Q: The target is a putative glycosyltransferase from Streptococcus.

Target sequence: MENELISIIVPIYNVENYLRQCLDSILNQTYQNFECLLINDGSPDNSADICREYVEKDSRFKYFEKENGGVSSARNLGIERSGGGRTLRLLTQMIG

Starting minibinder: QPNRIVLVIDANIGAPTLQITAKDGKRRISITITFPDPKDKSKVKHTRNLELDGDRLTVTDVISRPGRPDERRTATYDLAPQ

This is the structural model for those sequences.
């Protein structure tokens, strides 16, 4: 379990005011074997520049853009671009 | 094929934060996301615990809201031969 790759997919739309807090929490993890896929779902705000900042800071961060299509489409792109292997579905969006 | 854990964090839910810790050595991972409830802004804490015992994965979700009992769900998965 300790050596399992954790692929963290972050769908991004219109979140420039919240994004740094989220990404800082990921950057500061003690668990080492992760990749973080930042999926910009056509955000109209400054989120792209923020994402590029984190990619520059840490090679475990990866950045992808797509035309706006909603959180499910961004999640699906993130899964497609994540590392190979058997997927263990863990957490989803908490908005009920 | 090697196992991997896929975690989706929607930054659109108002500044979620993520914490991942390994517990009891190498067999348990705890993942916690804290975020404001979209409706009333109260702090929601969602903890997902993963425990691997041989090829059996147990996933326990605990959702905590102020002033409410915790919501708990448990699921078990058999990780097919690698």
């Amino acid at each position: 379990m300790e050596n399992e790759l954790i692929s963290i997919i972050v769908p991004i739309y219109n979140v420039e005011n919240y994004l740094r807090q989220c990404l800082d929490s990921i950057l500061n993890q003690t668990y080492q074997n992760f990749e973080c896929l930042l999926i910009n779902d056509g955000s109209p705000d400054n989120s792209a520049d923020i994402c590029r900042e984190y990619v520059e800071k840490d090679s475990r961060f990866k950045y992808f853009e797509k035309e706006n299509g909603g959180v499910s489409s961004a999640r699906n792109l993130g899964i497609e671009r994540s590392g190979g292997g058997r997927t263990l579905r863990l957490l989803t969006q908490m908005i009920g | 094929q090697p196992n991997r854990i896929v975690l989706v964090i929607d930054a659109n839910i108002g500044a979620p934060t993520l914490q991942i810790t390994a517990k009891d050595g190498k067999r348990r991972i705890s993942i916690t996301i804290t975020f404001p409830d979209p409706k009333d802004k109260s702090k929601v804490k969602h903890t997902r615990n993963l425990e691997l015992d041989g090829d059996r994965l147990t996933v326990t979700d605990v959702i905590s809201r102020p002033g409410r009992p915790d919501e708990r769900r448990t699921a078990t998965y058999d990780l097919a031969p690698q």

A: Every structure and binding outcome here comes from a prediction model, and none is measured in an assay.

Q: What does the binder mutation I13L do?

A: Computed binding goes up, and this variant becomes the baseline. Ile13, in a binder loop, lies against target Ile95, whereas leucine only grazes Gly96. Binder Val6 also loses contact with target Ile9. These contacts do not explain the gain.

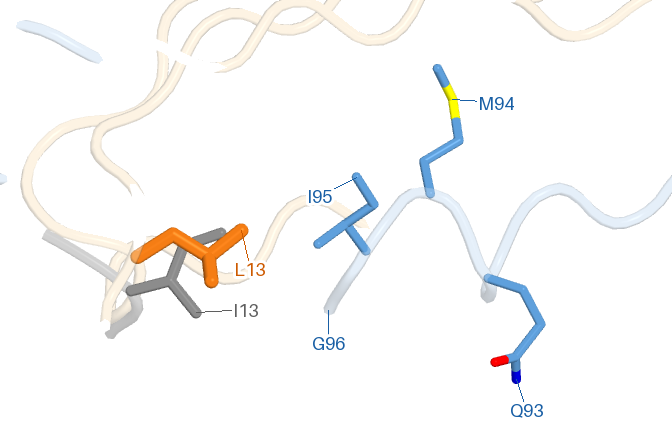
I13L near target Gln93, Met94, Ile95 and Gly96, with the old side chain gray, the new one orange and target residues blue. These views use one predicted model apiece and draw its polar contacts as dashes; the text counts only contacts that most of the models share.

Q: With Leu13 in place, what about A15L in the same loop?

A: It underperforms in silico and is dropped. Ala15 touches target Tyr18 and Gln21, and its backbone hydrogen-bonds to Gln21. Leucine reaches target Val10, Val15, Tyr18, Leu19 and Cys22 but leaves Gln21. The loop may accommodate a larger side chain poorly, despite the added hydrophobic contact.

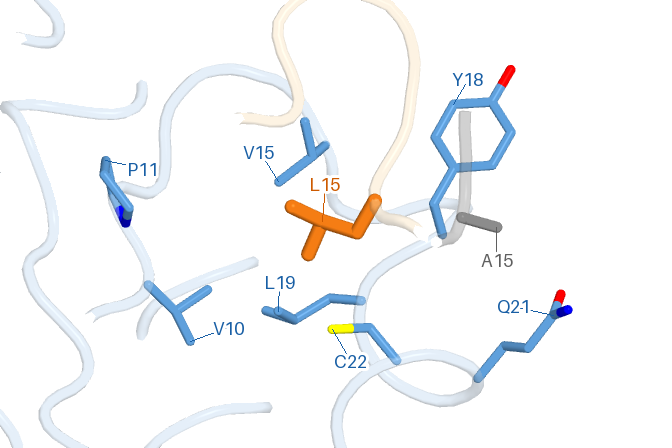
A15L among target Val10, Val15, Tyr18, Leu19, Gln21 and Cys22.

Q: And I5R, in the binder's first strand?

A: The model finds it far less likely to bind, so isoleucine stays. Both residues make backbone hydrogen bonds to target Leu5 and Ser7. Arginine gains a salt bridge with target Glu4, but gives up isoleucine's contacts with Ile6 and Leu88 and brings its positive charge near Arg86. Lost hydrophobic packing and repulsion probably outweigh the salt bridge.

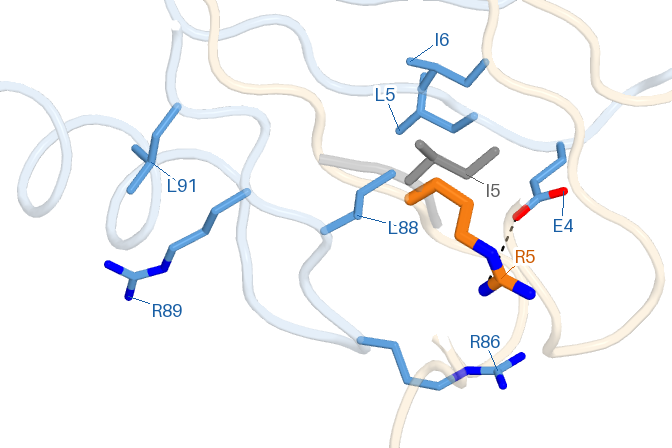
I5R with target Glu4, Leu5, Ile6, Arg86 and Leu88.

Q: How does R27E fare?

A: Computed binding is essentially unchanged, and the baseline keeps arginine. This binder loop residue only brushes target Met1, while glutamate rests against it and hydrogen-bonds to its backbone. Elsewhere some contacts form and others, including binder Ile5 with target Leu88, disappear, so the effects may cancel.

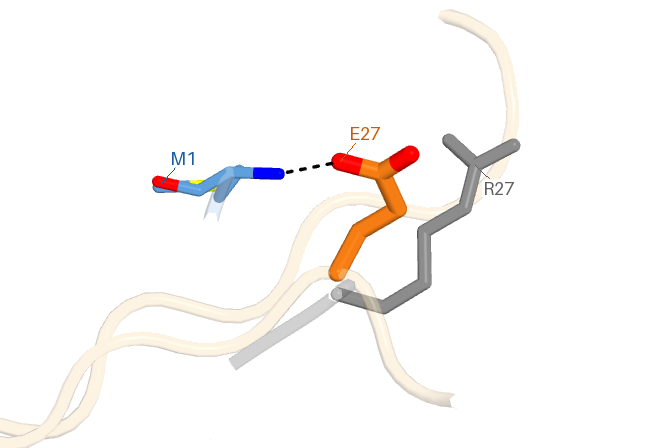
R27E beside target Met1.

Q: What happens with A11L?

A: This variant outperforms the baseline in silico and replaces it. Ala11, in the loop after the binder's first strand, touches only target Val15. Leucine keeps that contact and adds Val10 and Cys22, while binder Ile9 also meets target Val10. The larger side chain probably fills a hydrophobic patch that alanine leaves partly open.

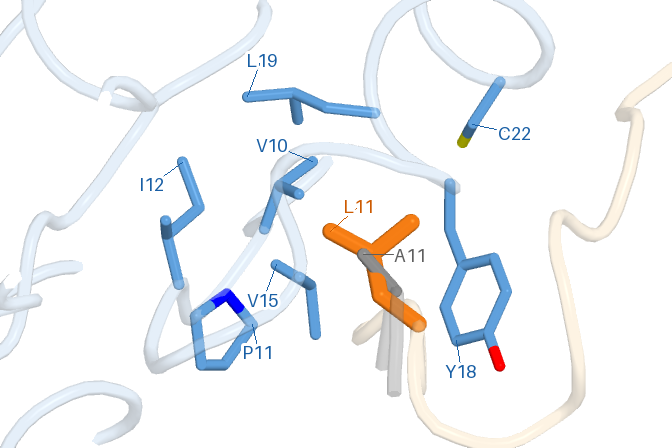
A11L among target Val10, Pro11, Val15, Tyr18, Leu19 and Cys22.

Q: Starting from Leu11 and Leu13, what does P16L do?

A: Computed binding falls, so proline is retained. Either residue makes only glancing contact with target Gln21 and Cys22. Farther away, binder Pro2 and Asn3 lose their hydrogen bonds to target Arg86. Proline restricts the backbone and may help shape this loop, though the local contacts offer no explanation.

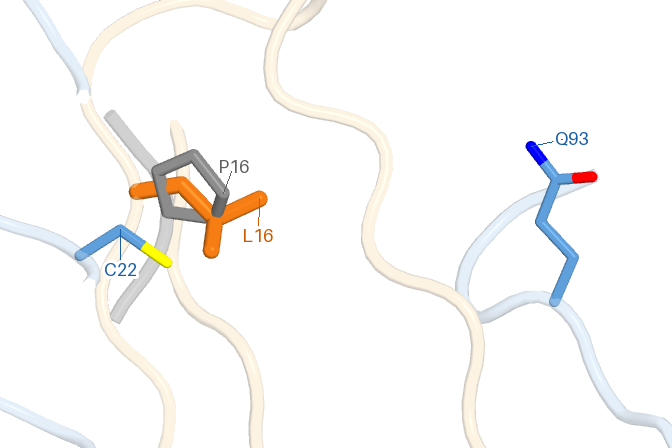
P16L with target Cys22 and Gln93.

Q: What about R27L?

A: It is less likely to bind, by the model, and is set aside. Arginine's faint contact with target Met1 gives way to leucine lying against Ile6. Binder Arg4 gains a salt bridge with target Glu35, but Pro2 and Asn3 lose their hydrogen bonds to target Arg86. Since glutamate is tolerated here, losing the positive charge is an unlikely cause; this loop may prefer a polar residue.

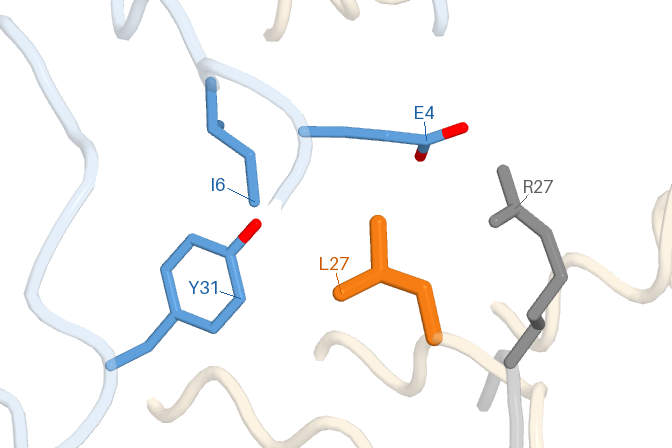
R27L near target Glu4, Ile6 and Tyr31, with the old binder laid onto the new pose.

Q: How does A15L do now that Leu11 is present?

A: It underperforms by a wide margin, and alanine stays. Leucine touches target Tyr18 and Gln21, just as alanine does, but the backbone hydrogen bond to Gln21 is lost. It no longer reaches Val10, Val15 or Cys22, perhaps because binder Leu11 occupies that patch.

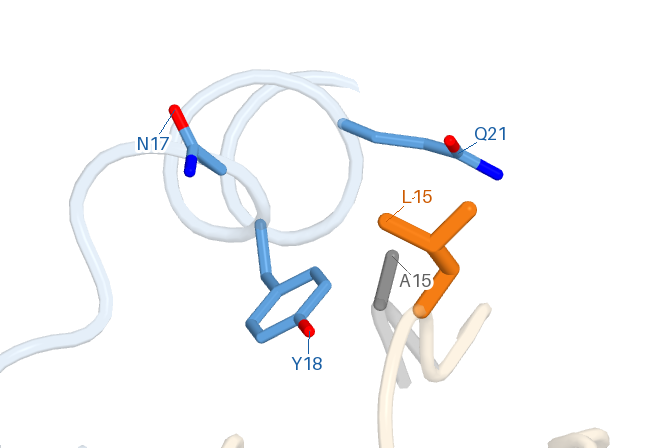
A15L beside target Asn17, Tyr18 and Gln21.

Q: And Q19E, in the second strand?

A: Computed binding goes down, leaving the baseline as it is. Glutamine and glutamate both just skim target Gln29, so the direct contact does not account for the cost of the new charge. Elsewhere, binder Val6 loses its backbone hydrogen bond to target Arg89, and binder Leu13 and Ile33 part from target Gln93.

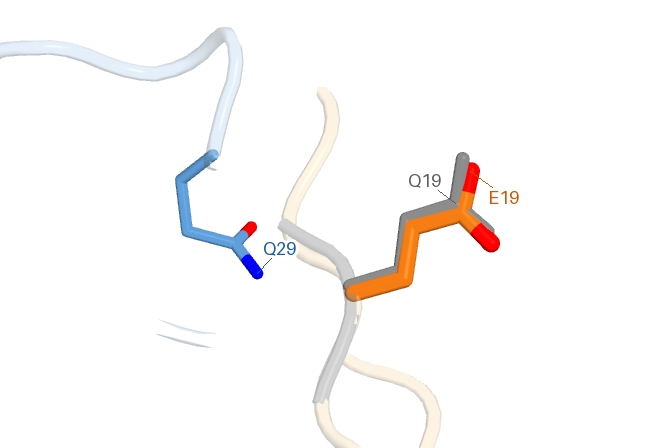
Q19E beside target Gln29.

Q: What comes of A22W, further along that strand?

A: By the model, the variant is much less likely to bind and is discarded. Alanine sits against target Tyr31; tryptophan keeps that contact and extends to Met1 and Glu2. Meanwhile binder Gln1, Pro2 and Arg4 lose contacts with the target loop from Gly85 to Thr87. The bulky ring may shift how the binder sits.

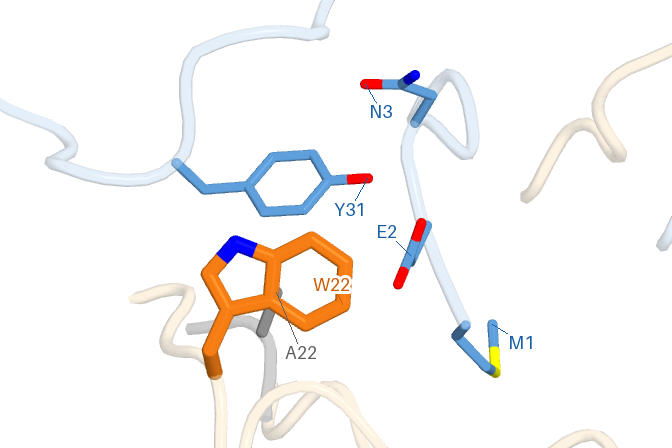
A22W with target Met1, Glu2, Asn3 and Tyr31.

Q: What does R48L do in the fourth strand?

A: It underperforms in silico, so arginine remains. Arg48 lies along target Leu91 and hydrogen-bonds to the backbone of Thr92, while leucine makes no lasting contact with the target. Binder Val6 also loses its backbone bonds to target Arg89 and Leu91. Arginine's reach and polar tip seem to help hold this target segment in place.

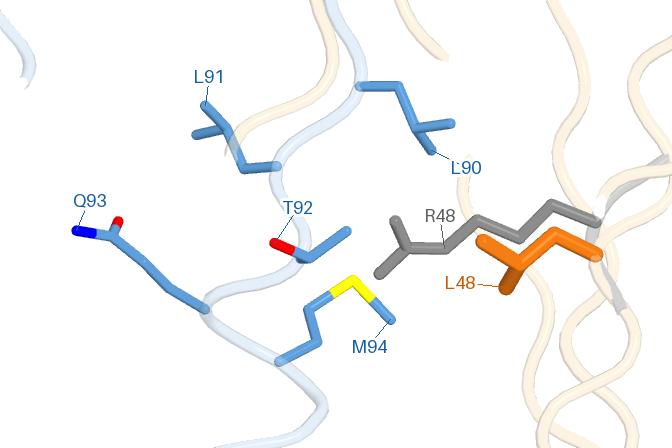
R48L near target Leu90, Leu91, Thr92, Gln93 and Met94.

Q: And L50I, in the same strand?

A: Computed binding drops sharply, and leucine is kept. Both isomers touch target Leu91, but binder Leu13, Leu52 and Ala80 lose their contacts with target Gln93, Leu88 and Arg86, respectively. Isoleucine branches closer to the backbone, which may disturb the surrounding fit, although the local contact does not explain so large an effect.

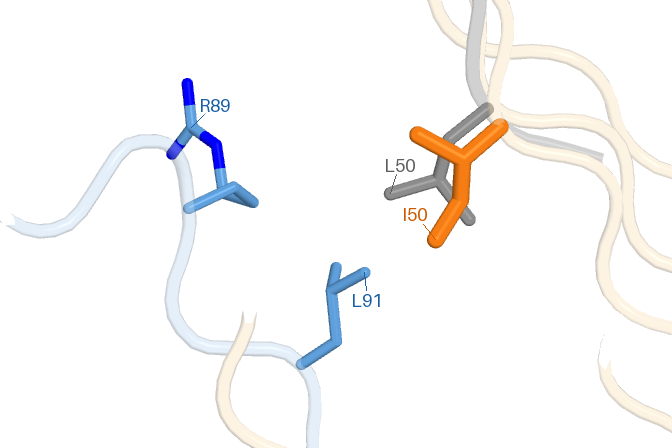
L50I beside target Arg89 and Leu91.

Q: How does Q1N fare at the binder's N-terminus?

A: The model rates it less likely to bind, so it is not adopted. Gln1 rests against target Gly85 and Arg86, whereas the shorter asparagine only grazes Leu5 and Gly84. Binder Pro2 and Asn3 also lose their hydrogen bonds to target Arg86. Glutamine's extra length may help seat this end of the chain.

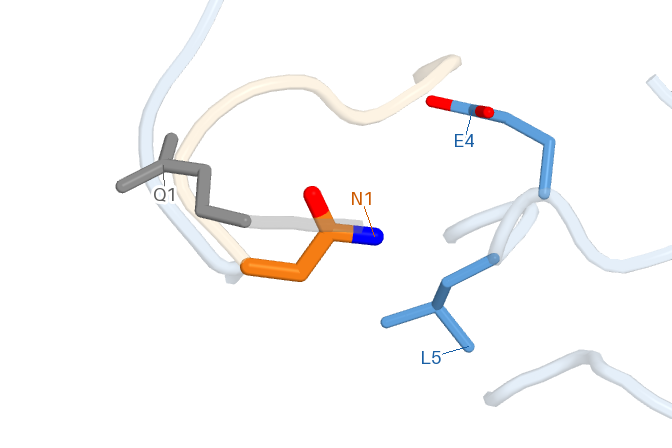
Q1N near target Glu4 and Leu5, with the old binder laid onto the new pose.

Q: What about R4H, in the first strand?

A: Computed binding declines, and Arg4 stays. Arginine hydrogen-bonds to target Ser82, Thr87 and the Gly83 backbone, while its own backbone pairs with Arg86 and Leu88. Histidine keeps the Gly83 and Leu88 bonds and adds one to Ser7, but loses the others. It is probably too short to span the same polar network.

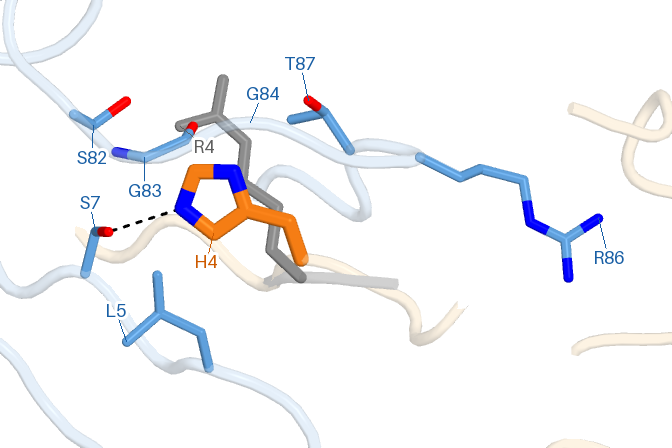
R4H among target Leu5, Ser7, Ser82, Gly83, Arg86 and Thr87.

Q: And F35R, in the third strand?

A: It falls far below the baseline in silico and is left behind. Phe35 has only slight contact with target Met94. Arginine lies against Met94 and Ile95 and hydrogen-bonds to the Ile95 backbone, but binder Ile5 and Val6 lose contacts with target Leu91 and Arg89, respectively. Phenylalanine may support the binder's own fold, a role that a charged side chain would fill poorly.

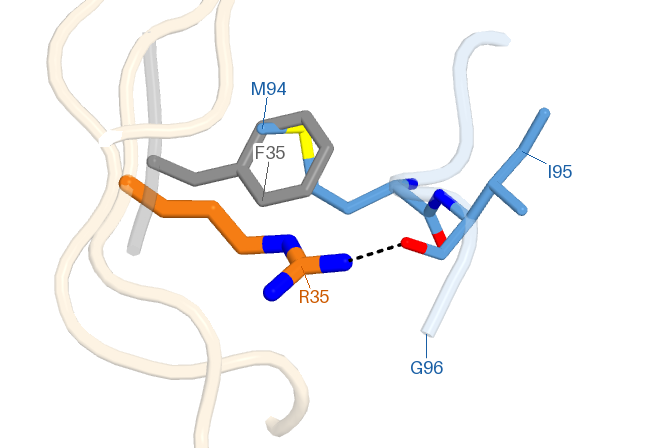
F35R beside target Met94, Ile95 and Gly96.

Q: What happens with I29T, also in that strand?

A: It is less likely to bind, by the model, so isoleucine is retained. Ile29 nestles against target Glu4 and Tyr31; threonine leaves both and only brushes Ile6. The smaller, more polar side chain probably covers the tyrosine ring less well.

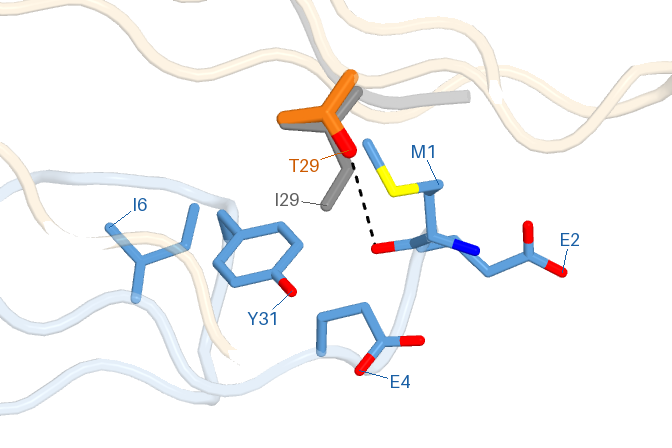
I29T with target Met1, Glu4, Ile6 and Tyr31.

Q: How does A15M do?

A: Computed binding goes down steeply, and alanine remains. Methionine preserves the contacts with target Tyr18 and Gln21, including the backbone hydrogen bond, so losing that bond cannot explain every result at this position. Binder Pro2 and Val6 lose backbone bonds to target Arg86 and Arg89. As with leucine, extra bulk may unsettle the wider fit.

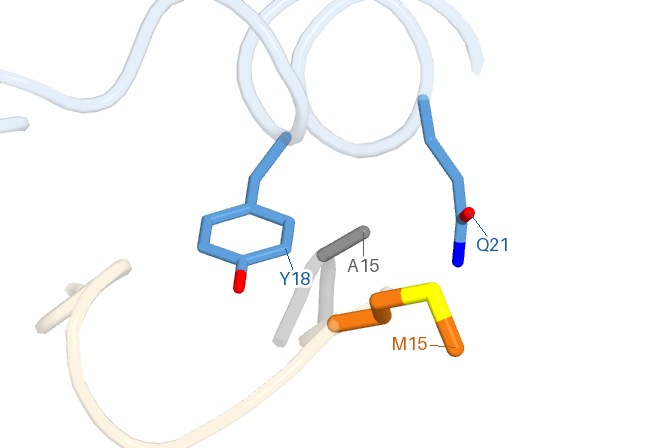
A15M beside target Tyr18 and Gln21.

Q: Which design is best overall?

A: The one carrying I13L and A11L. It far outperforms the starting design in silico, and its interface is predicted with confidence.

Final sequence: QPNRIVLVIDLNLGAPTLQITAKDGKRRISITITFPDPKDKSKVKHTRNLELDGDRLTVTDVISRPGRPDERRTATYDLAPQ

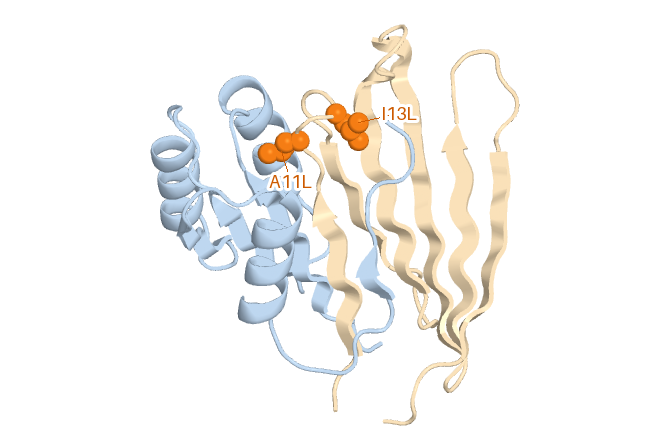
The final complex, with the target pale blue, the binder pale orange and the side chains that differ from the start as orange spheres.

Q: What does this target want from a binder?

A: The predictions favor a first strand whose backbone pairs with target Leu5, Ser7 and Ile9 and also with Leu88, Arg89 and Leu91. Along it, binder position 4 suits a long hydrogen-bond donor such as arginine, and position 5 a hydrophobic side chain. Gln1, Pro2 and Asn3 meet the target around Arg86.

In the following loop, the model prefers leucine at position 11, against target Val10, Val15 and Cys22, along with leucine at 13, a small residue at 15 and proline at 16. Binder Leu18 and Ile20 cover target Ile8, Ile26, Ile6 and Tyr31, though neither is varied here. Small Ala22 and hydrophobic Ile29 suit target Tyr31, while Arg48 and Leu50 suit target Leu91.

The predictions argue against bulk at binder positions 15 and 22, arginine at 5 or 35, glutamate at 19, leucine at 27, isoleucine at 50, and shorter side chains at 1, 4, 29 and 48. Added local contacts are no guarantee of better computed binding, especially when hydrogen bonds to the target's Arg86 to Leu91 segment are lost along the way.